# Shaping a nanobody to the strands of SRP19

A phenylalanine on a β-strand marks the binding site on the signal recognition particle 19 kDa protein (SRP19) from Nitrososphaerota. Tyrosines and valines share the site with it, along with acidic and basic side chains.

Target sequence: MLKTRSRDYKVIWPVYFERRVSRGGGRRVPSKLALDNVTVDRIVKACRELGLEYEVFEGAYPSMWWRRTGYVVVKADGVKKEELIRRIASAMKKR

Starting nanobody: QVQLVESGGGLVQAGGSLRLSCAASGFRYNVDNMYWYRQAPGKEREWVAAINLGDGSTRYADSVKGRFTISRDNAKNTVYLQMNSLKPEDTAVYYCNVVEFIDRDSAYLYWGQGTQVTVSA

Here is the predicted structure of the unmutated complex.
Amino acid sequence: MLKTRSRDYKVIWPVYFERRVSRGGGRRVPSKLALDNVTVDRIVKACRELGLEYEVFEGAYPSMWWRRTGYVVVKADGVKKEELIRRIASAMKKR
Amino acid sequence: QVQLVESGGGLVQAGGSLRLSCAASGFRYNVDNMYWYRQAPGKEREWVAAINLGDGSTRYADSVKGRFTISRDNAKNTVYLQMNSLKPEDTAVYYCNVVEFIDRDSAYLYWGQGTQVTVSA
């Protein structure tokens, strides 16, 4: 049995990276790091490339329960959430 | 302490049924959904079903729709997975899982120990 209890898991939503979403609407990266049509699958690929421990879950972004994009929880001990978000965005932009 | 305890696994012939249970306790923060996942030998863990604890809505992976039903007992904080018309490809360790949101940015992640389901041809 593996039981994890820690604030080191960060919740990462696809909306964080969407170019067409304002910062007030949930985007958390600058326009130059933003992307179109972000999916959990793209976030997962970035997490794998960065060597991050993650898990994927079904769910809707808060206040937008009809948008069932899912989300990723990422283990990020000692890394601030804003830096983690930037790393994931950068990895998604690289090919 | 947070605890997730699965039970109800076993050996069953194809076409048979099993009912899994997951008893959950000890949460202090918001838990929106409870989940069932499974992992077969040599495969990645895959999502099976989810139930929203607020409105009771349910969701299923395509591979189990119409055969599996997730439900809950409000009084006991227990979630069930009724598995009907079982197939050999349903053979896996089944895990109960919860994401406990501390706030919109942070969560605790909990997995149960798993319960083995084996479906013989």

Every structure and binding outcome here comes from computation, not from experiment. Residues are numbered sequentially along each chain, without an antibody numbering scheme.

At the start, the binder's Tyr35, Asn97, Val99 and Leu109 gather around that phenylalanine, target Phe57. The binder's CDR3 loop also pairs its backbone with target Tyr9 and Val11. Each round makes substitutions in the parent, the best binder so far.

## CDR3 along the target's strands

Round 1 makes N97P, and predicted affinity increases greatly. At the base of CDR3, proline lies against target Phe57, as asparagine did. Elsewhere, binder Val99 reaches target Tyr71 and binder Arg59 forms a salt bridge with target Glu58. A rigid, nonpolar ring plausibly suits the aromatic surface and steadies the loop. This design becomes the parent.

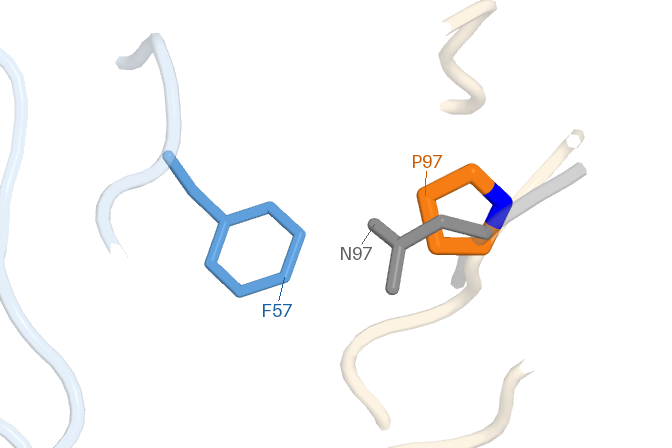
N97P beside target Phe57, with the old side chain gray, the new one orange and the target blue. The close-ups each come from a single predicted structure, whose polar contacts are dashed; only those that persist from model to model count as bonds in the text.

In round 2, F101W+L109I is predicted to weaken binding. Binder Trp101 keeps the phenylalanine's contacts with target Val11 and Tyr71, while Ile109 trades target Glu55 for Val73. The backbone hydrogen bond from binder Ala107 to target Tyr9 disappears, so the new shapes may disturb strand pairing, though neither can be blamed alone. The parent stays.

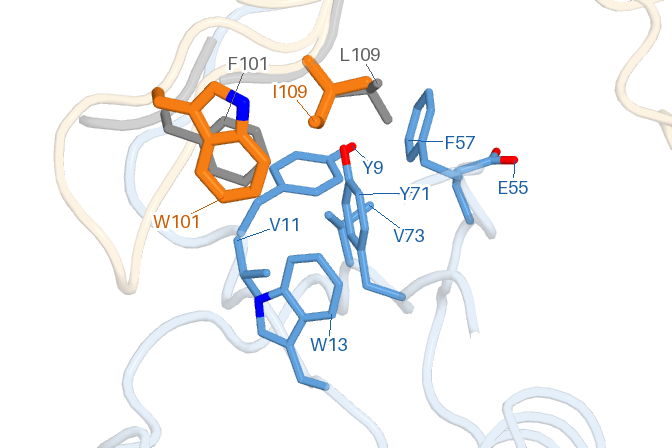
F101W+L109I among target Tyr9, Val11, Phe57, Tyr71 and Val73.

D105Y, in round 3, sharply decreases predicted affinity and is dropped. Binder Asp105 forms salt bridges with target Arg28 and Lys81. Tyrosine preserves the backbone hydrogen bonds and rests against target Tyr16, Arg28 and Lys81, but carries no charge. Aromatic packing appears a poor substitute for a carboxylate in this basic patch.

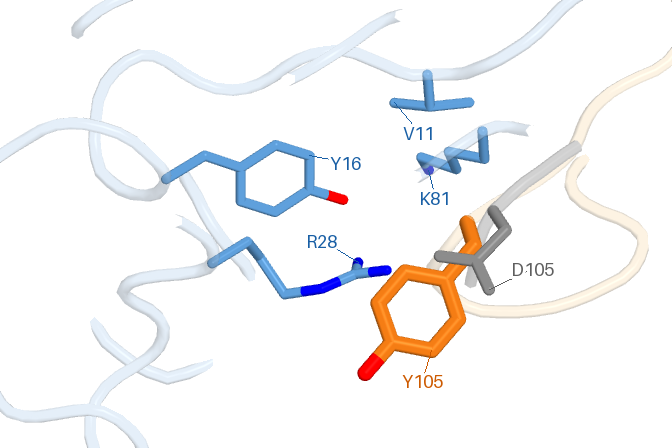
D105Y with target Val11, Tyr16, Arg28 and Lys81.

Round 4 tries A107Y, and predicted affinity falls steeply. Binder Ala107 pairs its backbone with target Tyr9, whereas the tyrosine variant cannot be placed reliably. A large ring may not fit so near the strand, though no dependable structure confirms this. Alanine remains.

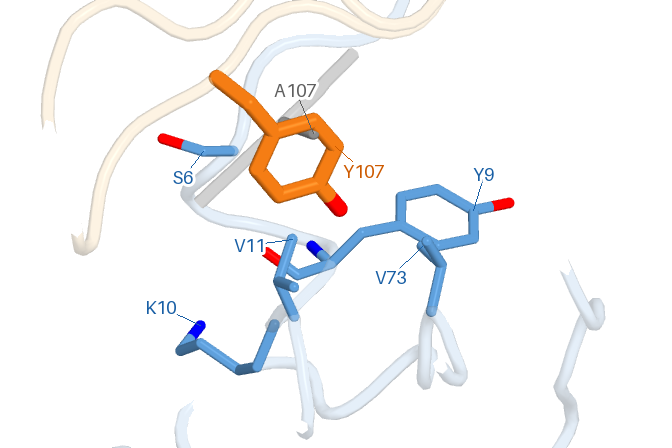
A107Y near target Tyr9, Lys10, Val11 and Val73.

With A50V+F101H+L109M in round 5, predicted affinity decreases, and the parent stands. In CDR2, Val50 only grazes target Glu58, like the alanine before it, and binder Met109 keeps leucine's partners. Binder His101 hydrogen-bonds to target Tyr71 but leaves target Val11, while binder Val99 loses its contact with that tyrosine. Reduced nonpolar coverage is a possible cause.

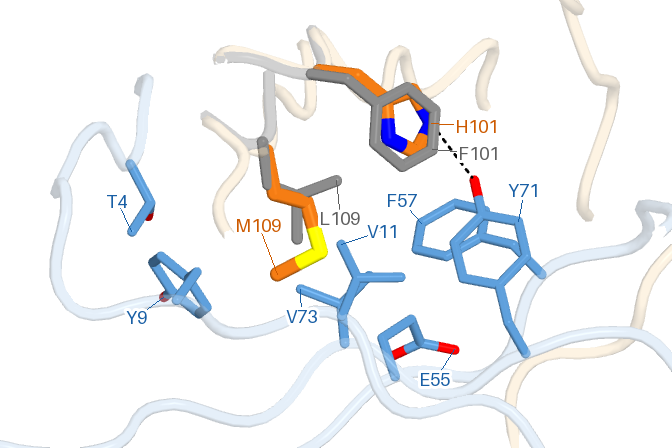
F101H and L109M with target Tyr9, Val11, Glu55, Phe57 and Tyr71.

## Around target Phe57 and Glu58

Round 6 combines A50L+P97Y+Y110D, which is predicted to weaken binding greatly. Binder Leu50 now meets target Glu58, Tyr97 still contacts target Phe57, and Asp110 merely brushes target Arg5 and Ser6. These contacts do not explain the drop. Losing the proline would fit round 1, but is not isolated here. All three substitutions are discarded.

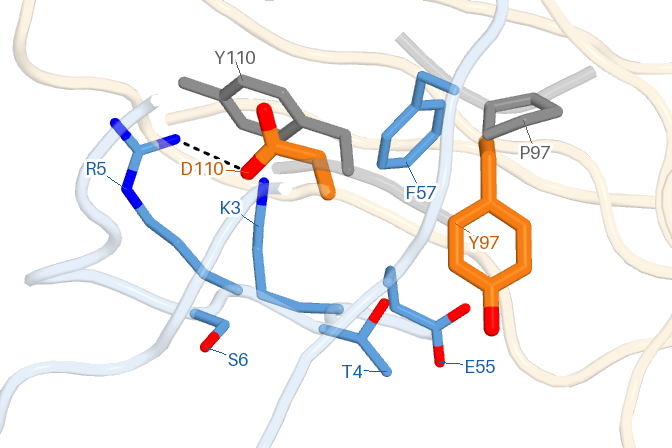
P97Y and Y110D with target Arg5, Ser6, Glu55 and Phe57.

R59Y leaves predicted affinity essentially unchanged in round 7. In CDR2, Arg59 pairs with target Glu58 but sits near the positive charge of target Arg68. Tyrosine gives up the salt bridge and replaces the repulsion with a hydrogen bond, so gain and loss may cancel. The parent keeps arginine.

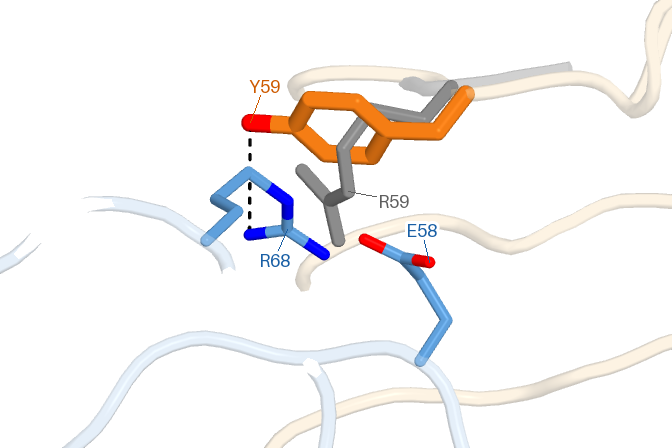
R59Y with target Glu58 and Arg68.

Round 8 introduces Y35N+D105N, with a large decrease in predicted affinity. In CDR1, Tyr35 covers target Phe57 and Glu58 and hydrogen-bonds to the latter's backbone, while the shorter asparagine hardly reaches either. Binder Asn105 hydrogen-bonds to target Tyr16, Arg28 and Lys81 but cannot form salt bridges. Lost packing and lost charge may both matter, and neither substitution is kept.

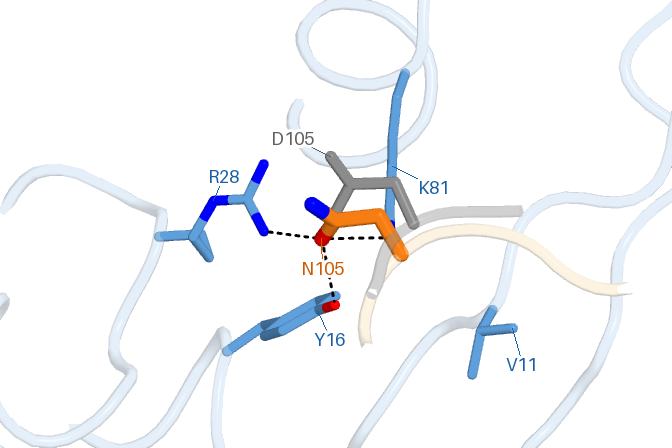
D105N with target Val11, Tyr16, Arg28 and Lys81.

In round 9, N52S+L109V is predicted to strengthen binding, and both substitutions enter the parent. Binder position 52, in CDR2, has no lasting target contact before or after. Binder Val109 keeps target Tyr9 and Phe57 but withdraws from target Glu55, which gains a hydrogen bond from binder Trp111. The shorter side chain may make room for that interaction.

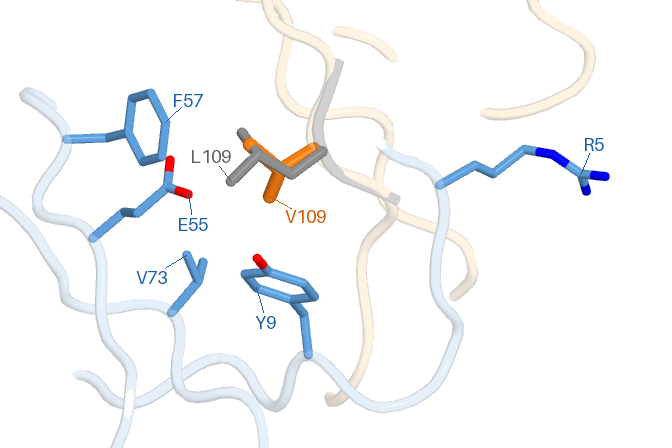
L109V with target Tyr9, Glu55, Phe57 and Val73.

Predicted affinity changes with V99F+I102Q in round 10, decreasing sharply. In the parent, which is retained, Val99 touches target Phe57 and Tyr71, and Ile102 skims target Arg7. The variant has no reliable modelled arrangement. Crowding by phenylalanine among the target's rings is conceivable but unproven.

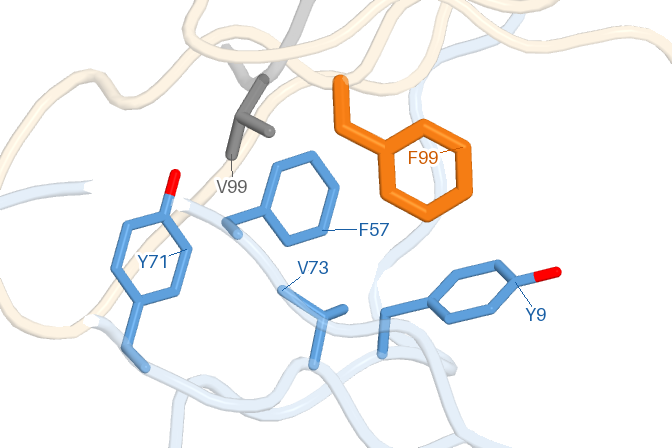
V99F among target Tyr9, Phe57, Tyr71 and Val73.

## The CDR3 tip and its charged neighbours

Round 11 makes I102P+R104K+Y108L, and predicted affinity increases, giving a new parent. Binder Pro102 has no persistent target partner, and Lys104, like arginine, remains near the like charge of target Arg28. Binder Leu108 contacts target Asp8, whereas tyrosine lay along target Arg5, Ser6 and Arg7. The binder's framework residues Leu4 and Gln113 gain contacts with target Thr4 and Leu2, respectively. A stiffer loop or a better-seated target N-terminus could be responsible, but credit belongs to the set.

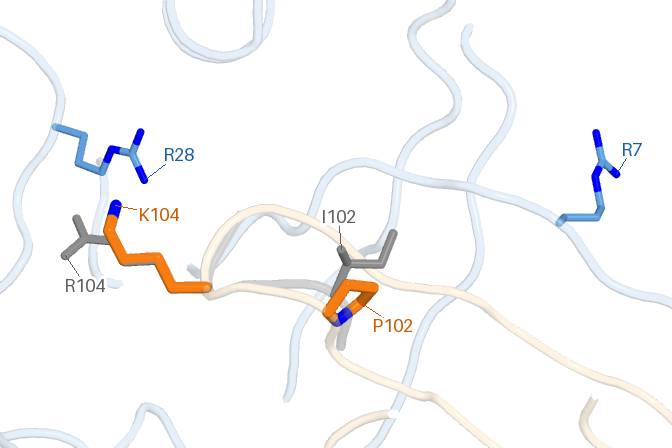
I102P and R104K with target Arg7 and Arg28.

R59E+D105Y+L108Q, in round 12, is predicted to weaken binding severely and is set aside. Binder Glu59 forms a salt bridge with target Arg68 in place of arginine's with target Glu58, and binder Gln108 hydrogen-bonds to target Asp8. Both look reasonable, but Tyr105 again forfeits the salt bridges to target Arg28 and Lys81. Round 3 suggests that this loss could be enough.

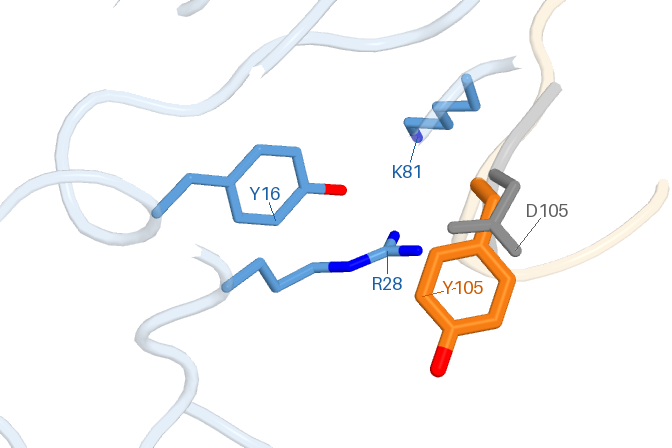
D105Y with target Tyr16, Arg28 and Lys81.

## Between target Tyr9 and Phe57

Round 13 makes the single reversion V109L, and predicted affinity decreases. Leucine regains target Glu55 but loses the backbone hydrogen bond that valine now makes with target Arg7. Binder Leu4 also parts from target Thr4. Valine stays, and this isolated comparison suggests it contributed to the gain in round 9.

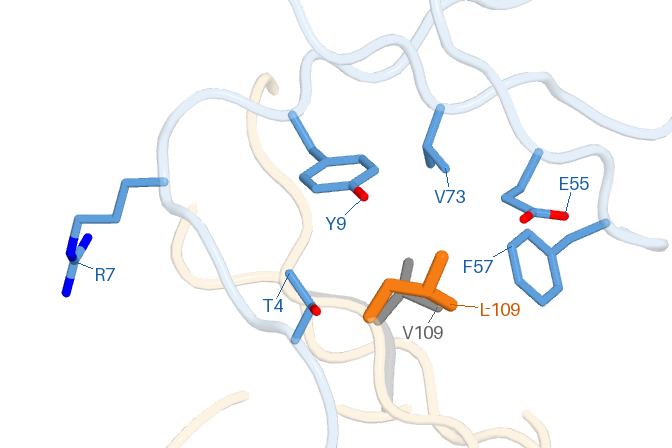
V109L with target Thr4, Arg7, Tyr9, Glu55 and Phe57.

In round 14, V109Y is predicted to weaken binding. The ring adds target Glu55 and Val73 to valine's packing partners, yet the backbone bond to target Arg7 and the framework contact with target Thr4 are lost. Extra bulk seems to cost close backbone pairing, and the parent is unchanged.

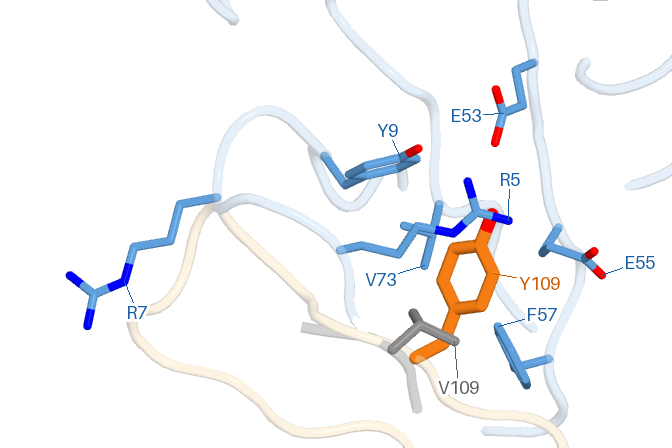
V109Y with target Arg7, Tyr9, Glu55, Phe57 and Val73.

Round 15 tests N33E+L108N+V109L, and predicted affinity drops greatly. The binder shifts on the target. In CDR1, Glu33 pairs with target Arg28, whereas asparagine lay loosely by target Glu58, Gly59 and Arg68. Binder Asn108 finds no stable partner, and Leu109 moves to target Pro62 and Trp65. The new charge may favor another placement as the strand contacts loosen. Nothing is carried forward.

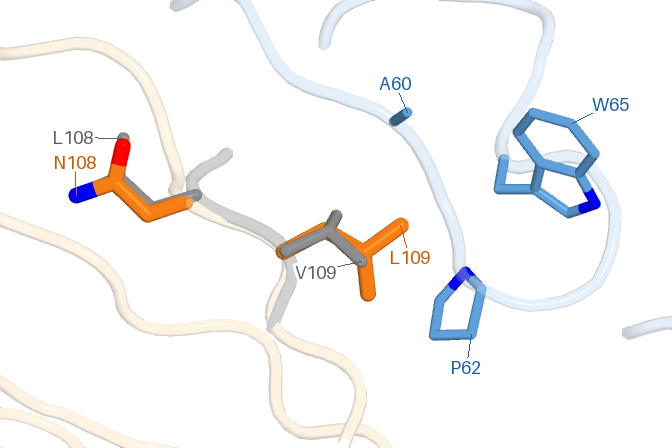
L108N and V109L near target Ala60, Pro62 and Trp65, with the old binder laid onto the new pose.

P97N+V109L, in round 16, brings a large decrease in predicted affinity and is rejected. Binder Asn97 still touches target Phe57, while Leu109 again lacks the backbone bond to target Arg7. The fall exceeds that of V109L alone, consistent with a benefit from proline that its contact partner does not reveal.

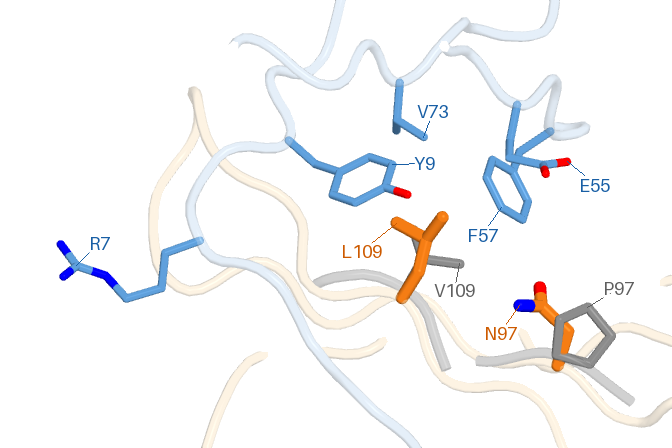
P97N+V109L with target Arg7, Tyr9, Glu55, Phe57 and Val73.

## The whole interface

The best design is the parent from round 11. It carries N52S+N97P+I102P+R104K+Y108L+L109V, has a confidently modelled interface and is predicted to bind far more strongly than the start.

Final sequence: QVQLVESGGGLVQAGGSLRLSCAASGFRYNVDNMYWYRQAPGKEREWVAAISLGDGSTRYADSVKGRFTISRDNAKNTVYLQMNSLKPEDTAVYYCPVVEFPDKDSALVYWGQGTQVTVSA

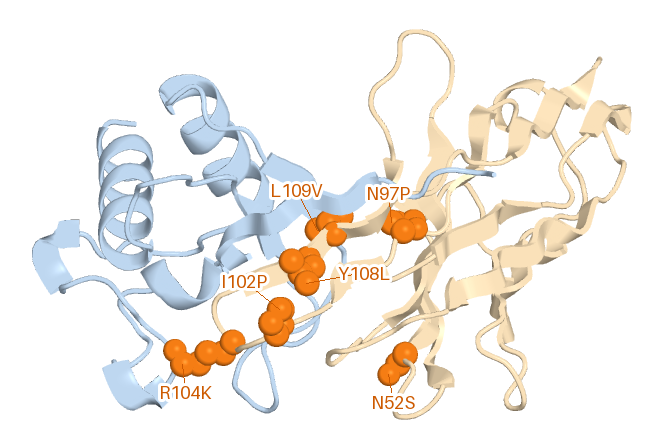
The final complex, with the target pale blue, the binder pale orange and side chains that differ from the start as orange spheres.

The predictions favor compact, nonpolar binder residues around target Phe57, most clearly Pro97 and Val109. They also favor a negative charge at binder position 105, where aspartate faces target Arg28 and Lys81, and alanine over tyrosine at binder position 107. Binder Tyr35, Val99 and Phe101 complete the packing, although their replacements appear only in combinations. Likewise, binder Pro102, Lys104 and Leu108 are supported only as a group.

The changes to avoid, by these predictions, are neutralizing binder position 105, removing Pro97 and adding bulk at 107 or 109. Extra side-chain contacts do not appear to repay the loss of charge pairing or of CDR3's backbone hydrogen bonds along target Arg7, Tyr9 and Val11.